# Side-chain preferences of a minibinder against a YbaK domain

A loop histidine, met by both helices of the binder, is the most distinctive residue of this site on a bacterial YbaK/aminoacyl-tRNA synthetase-associated domain-containing protein. Every structure and outcome here is computed, and none has been measured.

Target sequence: MRVEQVKQHLAKYQLSESIITLDESSASVEEAAKALHIQPEQVAKSLTFSSEEGCIMVLLAGDRKVHNGKFKRTFHTKPHMLSSDQVLAYTNHEVGGVCPFGVNDHVFVYLDRSLQNYDYVYPACGERNNAIKLTPQQLYEISQAIDWVDVAKDQ

Starting binder, 68 residues: NEKFTEEDRVELRRLERVEIHYERIIERMRRHPEKFSDEDVAETLRLHREAREQKRELIEKKRRAARQ

This is the structural model for those sequences.
Amino acid sequence: MRVEQVKQHLAKYQLSESIITLDESSASVEEAAKALHIQPEQVAKSLTFSSEEGCIMVLLAGDRKVHNGKFKRTFHTKPHMLSSDQVLAYTNHEVGGVCPFGVNDHVFVYLDRSLQNYDYVYPACGERNNAIKLTPQQLYEISQAIDWVDVAKDQ
Amino acid sequence: NEKFTEEDRVELRRLERVEIHYERIIERMRRHPEKFSDEDVAETLRLHREAREQKRELIEKKRRAARQ
């Protein structure tokens, strides 16, 4: 059901056949990087936060963490992570497979500029063992992201 | 001559979502005026206005393309 919604979404962009299905887990950044033979910073991880307006989803490079002050200045609320039940309710995805594809209208998707330093980035596609290879511009378009933001900690 | 491209369609949907999110943030700011600086409010209003203006421009482009 959930992966089918992702495939339907990606089919609109002629990318449903581009999903990479792995023999091993890609549910964490380290697992994804190992399984895909890429650097952790090429993993596009999806973090979900609660707000009075709904769910804020931020994708950022796998080796980066959210900077609380930058997040608060950008979204005017503290970054409170969703519980597992909330993740399922808002995104129709389980933890480890969260992606911006096929999410509910209550999810506001943003991309962190840390993703722009790489030719290709690899978000999950709704399962704990899949991913897709995209340019940052492709990810921006097909995730229907609201905007690019700067909310990652400086390295 | 002038076409409404797939890139324009994607941008229009984006601006619609930008407008919705900023409207909801503005509503929260109005409910809690003591929690937000004047600068926070002004910046949020500016971003909302920019999105609305860009959206209006794309809607007009769509209308012109349809009149060919």

That histidine is the target's His76, and the site also includes its acidic Glu52 and Glu53 and hydrophobic Phe108 and Ile146. The binder's first helix supplies most contacts. All edits are to the binder, and each mutant is compared with the template, the best design so far.

## 1. Positions 14, 21 and 28

With Arg14 to Lys, His21 to Arg and Arg28 to Lys, the binder is predicted to be a far weaker hit than the template. In the template, these residues hydrogen-bond respectively to the target's Ile146 backbone, Tyr110 side chain, and Phe75 and His76 backbone. The mutant cannot be placed reliably despite keeping its positive charges, and no single edit can be blamed.

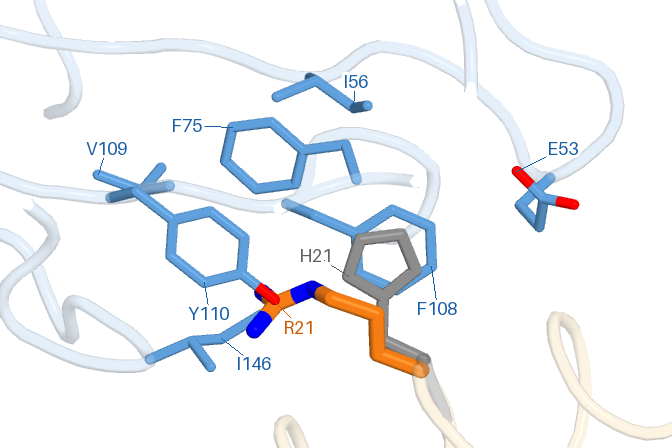
His21 to Arg, overlaid on the earlier pose near target Phe108 and Tyr110, with the old side chain gray, the new orange and target residues blue. Each close-up shows one of several predicted models, with close polar atoms joined by dashes; the text goes by what most predictions agree on, which may be fewer bonds.

## 2. Position 28

Given Arg28 to Glu, predicted binding drops sharply. The arginine forms a salt bridge with target Glu53 and hydrogen-bonds to the backbone of target Phe75 and His76, whereas the mutant finds no dependable pose. Glutamate probably repels the nearby acids, and it cannot donate those bonds.

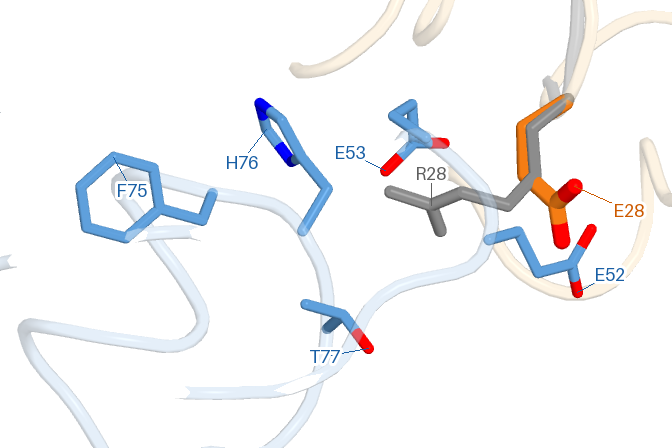
Arg28 to Glu, overlaid on the earlier pose beside target Glu52, Glu53 and His76.

## 3. Positions 7, 10 and 17

Together, Glu7 to Ala, Val10 to Ser and Arg17 to Lys strengthen predicted binding. Unlike valine, Ser10 hydrogen-bonds to target Tyr13 and Gln144. Lys17 keeps the bond to the target's Val107 backbone and lies against its Asp105 and Phe108, while position 7 still makes no lasting contact. All three edits enter the template, their separate contributions unresolved.

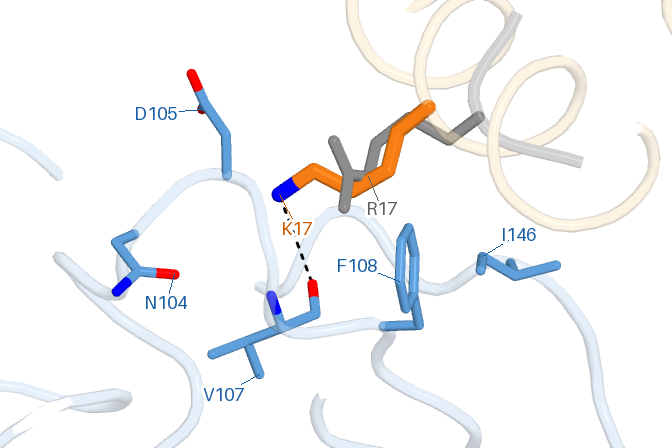
Arg17 to Lys beside target Asp105, Val107 and Phe108.

## 4. Position 24

In a word, the prediction for Arg24 to Leu is better. Leucine still rests against target Glu53 but gives up arginine's hydrogen bonds and its contact with target Phe108. The contacts do not explain the gain, though leucine may cost less to shield from water. The edit is carried forward.

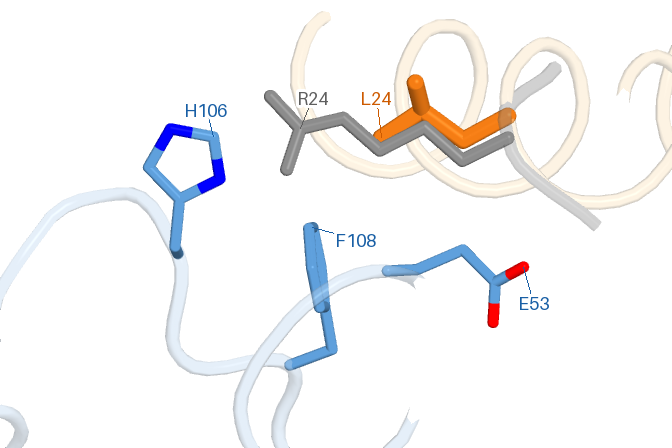
Arg24 to Leu near target Glu53, His106 and Phe108.

## 5. Position 29

The Met29 to Glu mutant should bind about as avidly as the template. Methionine's contact with target His76 disappears, as do the hydrogen bonds of binder Ser10, while binder His32 gains one to target Glu52. The methionine contact seems dispensable, and the template is unchanged.

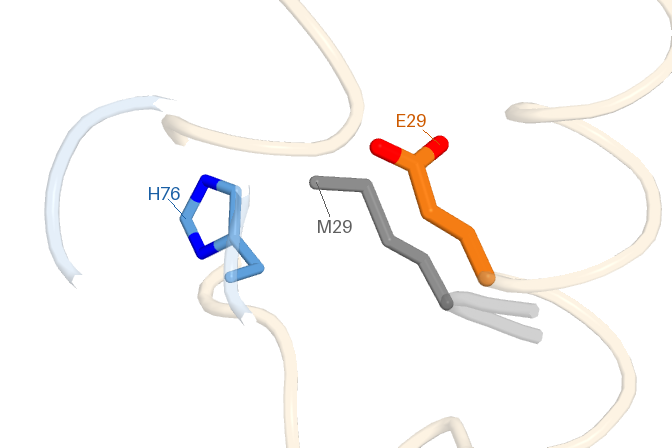
Met29 to Glu near target His76.

## 6. Position 10

With Ser10 to Ala, the binder is a weaker predicted hit. Removing the hydroxyl ends contact with target Tyr13 and Gln144, and binder Arg14 also leaves the latter. Serine plausibly steadies this end of the helix, although mutant 5 loses its bonds without penalty.

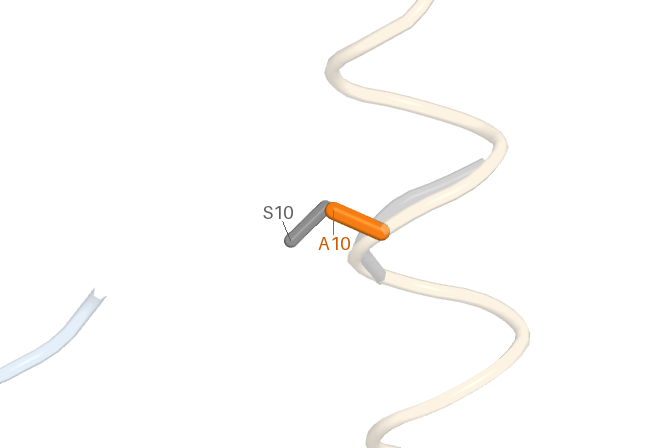
Ser10 to Ala, with the old binder overlaid on the new pose and no target residue near enough to draw.

## 7. Position 25

Given Ile25 to Val, predicted binding stays level. Isoleucine only grazes target Glu53, and valine sits against the same residue. The extra carbon apparently contributes little, and the template keeps isoleucine.

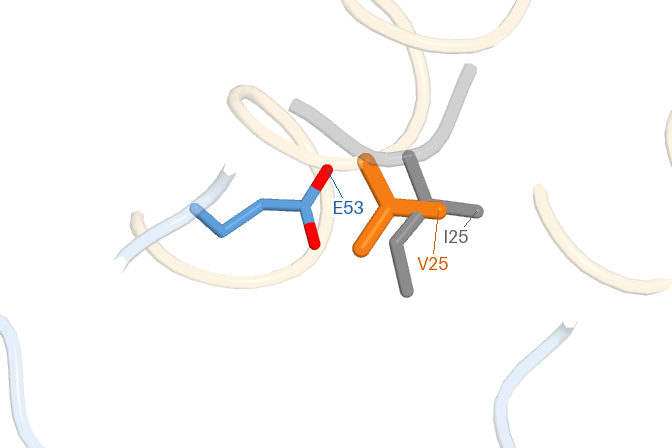
Ile25 to Val beside target Glu53.

## 8. Positions 17, 24 and 40

Combined, Lys17 to Arg, Leu24 to Ala and Asp40 to Glu greatly weaken predicted binding. Arg17 gains hydrogen bonds to target Val107 and Gln144, Glu40 gains one to target His76, and Ala24 still touches target Glu53. However, binder Ser10 and Arg14 lose their bonds to that glutamine. Arg17 may displace them, or alanine may cover too little surface.

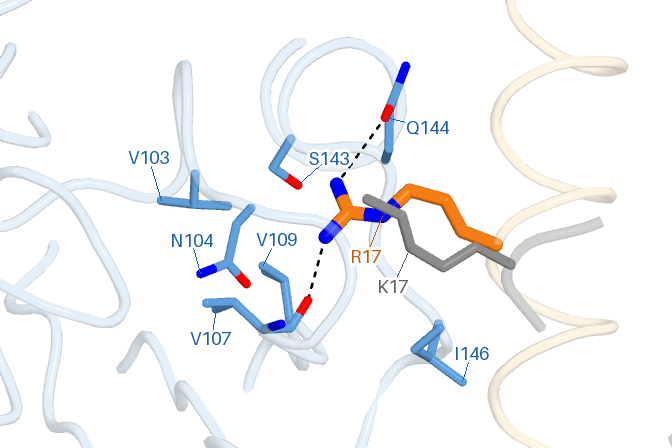
Lys17 to Arg near target Val107, Gln144 and Ile146.

## 9. Positions 6, 21 and 36

For Glu6 to Tyr, His21 to Phe and Phe36 to Thr, the one-word prediction is worse. Phe21 keeps histidine's packing against target Phe108, Tyr110 and Ile146 but cannot hydrogen-bond to the tyrosine. Thr36 loses touch with target His76, and Tyr6 merely brushes target Lys12. Either lost contact could be responsible.

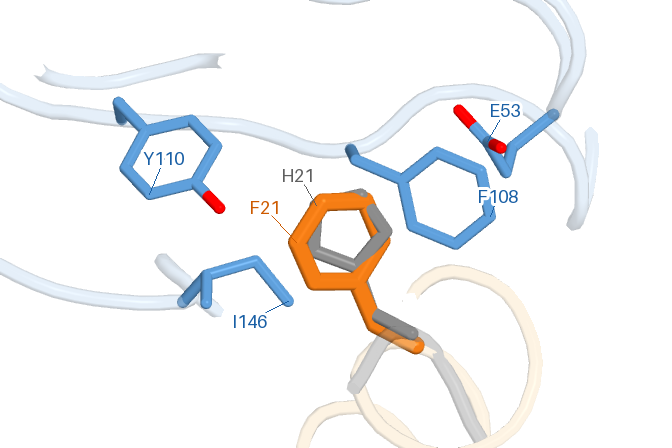
His21 to Phe among target Phe108, Tyr110 and Ile146.

## 10. Positions 10, 25 and 36

The mutant with Ser10 to Arg, Ile25 to Thr and Phe36 to Tyr should bind far less avidly. Thr25 reaches target His76 and Tyr36 adds a bond to its backbone, but Arg10 replaces none of serine's bonds to target Tyr13 and Gln144. This fits a preference for a small hydroxyl side chain at position 10, without isolating it.

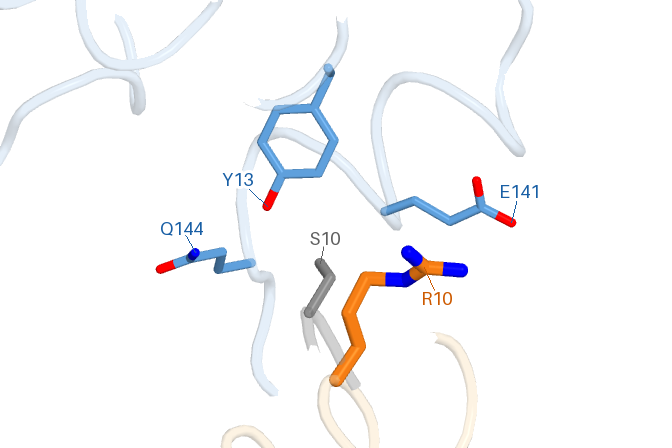
Ser10 to Arg near target Tyr13, Glu141 and Gln144.

## 11. Position 13

Arg13 to Leu gives a weaker predicted hit. The edit removes a positive charge close to target Lys12, which might be expected to help, but leucine finds no stable partner and binder Ser10 loses its hydrogen bonds. The contacts offer no firm explanation.

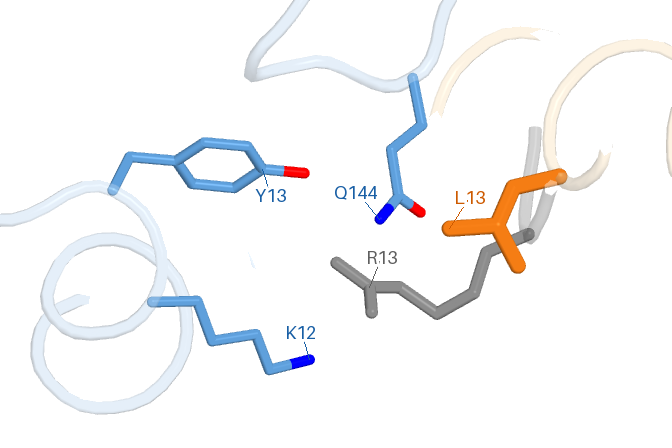
Arg13 to Leu near target Lys12, Tyr13 and Gln144.

## 12. Position 14

With Arg14 to Leu, predicted binding falls steeply. Arginine lies along target Tyr140, Gln144 and Ala145, hydrogen-bonding to the tyrosine and to the backbone of target Ala145 and Ile146. The mutant has no reliable placement, suggesting that this loop needs a long hydrogen-bond donor.

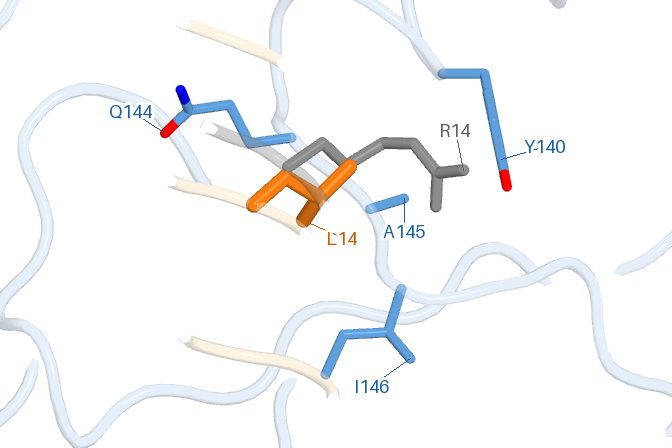
Arg14 to Leu near target Tyr140, Gln144, Ala145 and Ile146.

## 13. Position 28

Arg28 to Tyr weakens predicted binding severely. Tyrosine still meets target Glu52 and Glu53 and hydrogen-bonds to the former, but the salt bridge and the bonds to the target's Phe75 and His76 backbone are gone. As with glutamate, the likely deficit is arginine's combination of positive charge and multiple donors.

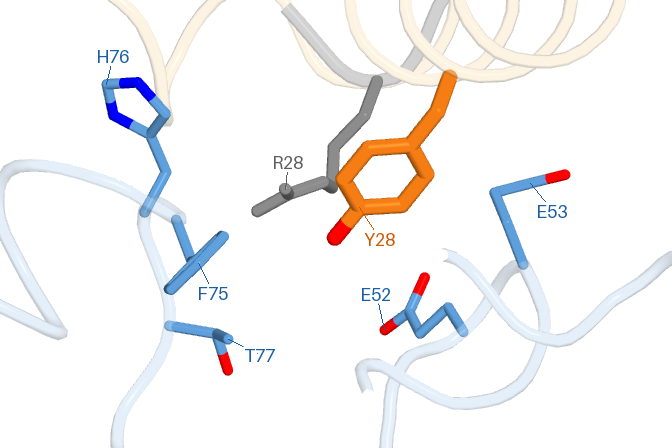
Arg28 to Tyr beside target Glu52, Glu53, Phe75 and His76.

## 14. Positions 14, 25 and 40

Arg14 to Tyr, Ile25 to Tyr and Asp40 to His are, in short, predicted to be much worse. The template's contacts with the target's Gln144 loop, Glu53 and His76 give way to an uncertain pose. Losing Arg14 could suffice, given mutant 12, but the other edits may contribute.

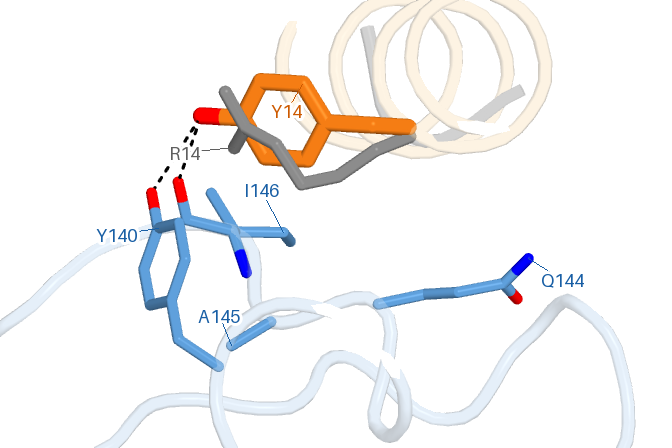
Arg14 to Tyr near target Tyr140, Gln144 and Ile146.

## 15. Position 20

The Ile20 to Leu mutant should bind more avidly than the template. Isoleucine has no persistent contact, whereas leucine settles against target Phe108, as does binder Leu24. Branching farther from the backbone probably helps it reach the ring, and also suits a helix. Leu20 joins the template.

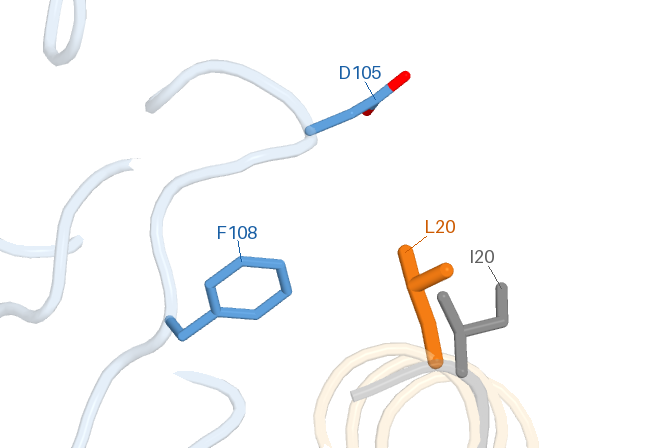
Ile20 to Leu beside target Asp105 and Phe108.

## 16. Positions 18, 45 and 58

With Val18 to Ala, Leu45 to Lys and Leu58 to Ala, the binder is a stronger predicted hit. Ala18 keeps valine's contact with target Ile146, which binder Arg14 now also lies against, and binder His21 reaches target Ile56. The smaller residue may allow closer seating, but the second-helix edits, which make no lasting target contact, could act indirectly. All three are carried forward.

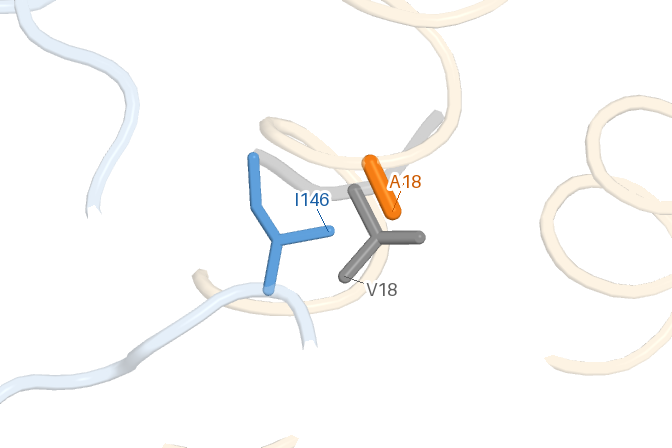
Val18 to Ala beside target Ile146.

## 17. Positions 6, 25 and 40

Given Glu6 to Pro, Ile25 to Ser and Asp40 to Lys, predicted binding drops sharply. Contacts with target Lys12, Glu53 and His76, respectively, all become marginal, and position 6 leaves target Tyr13. Proline may also disturb the helix, but the causes cannot be separated.

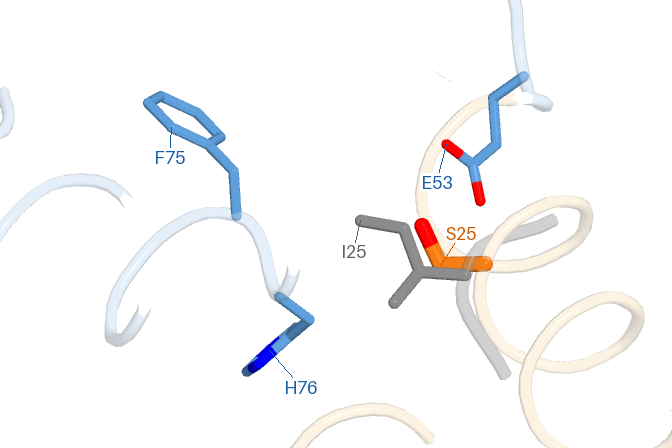
Ile25 to Ser near target Glu53, Phe75 and His76.

## 18. Positions 7, 14 and 17

Together, Ala7 to Leu, Arg14 to Lys and Lys17 to Leu weaken predicted binding. Leu7 gains contact with target Tyr13. Lys14 preserves arginine's packing but not its bond to the target's Ile146 backbone, and Leu17 forfeits the backbone bonds to target Asn104 and Val107. Added packing apparently fails to compensate.

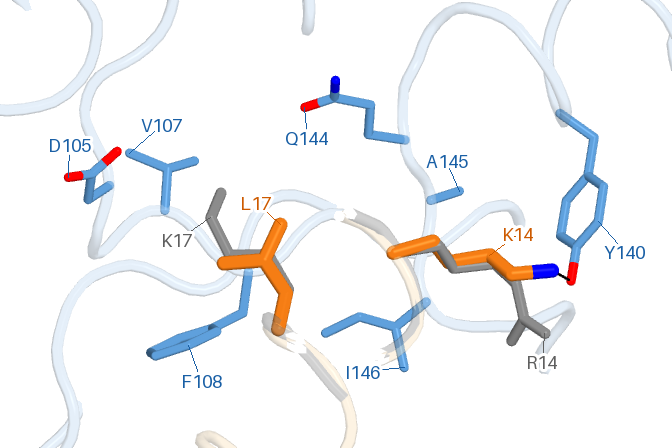
Arg14 to Lys and Lys17 to Leu near target Val107, Gln144 and Ile146.

## The resulting design

Mutant 16 is the best overall, with a confidently modelled interface and far better predicted binding than the start. It carries Ala7, Ser10, Lys17, Ala18, Leu20, Leu24, Lys45 and Ala58.

Final sequence: NEKFTEADRSELRRLEKAELHYELIIERMRRHPEKFSDEDVAETKRLHREAREQKREAIEKKRRAARQ

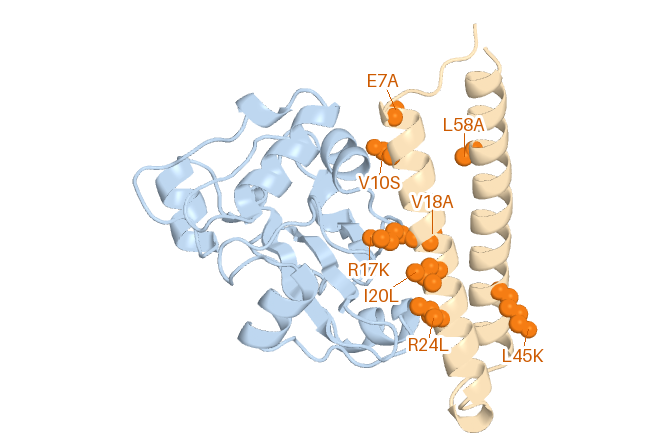
The final complex, with the target pale blue, the binder pale orange and side chains that differ from the start as orange spheres.

## What the target asks of a binder

The predictions most clearly favor arginine at binder positions 14 and 28, one bonding to the target's Ile146 backbone and the other to its Glu53 and His76 loop. Between these anchors they favor leucine at 20, against target Phe108, and at 24, against target Glu53. Serine is preferred at 10, near target Tyr13, and arginine over leucine at 13.

Support for Lys17, Ala18 and His21 comes only from combined edits. It points to a donor for the target's Val107 backbone, a small side chain beside its Ile146, and a ring able to hydrogen-bond to its Tyr110. Valine at 25 and glutamate at 29 are tolerated.

The predictions disfavor an acid or aromatic ring at 28, and more generally the exchange of backbone-binding donors for hydrophobic bulk. New hydrogen bonds elsewhere do not reliably repay that loss.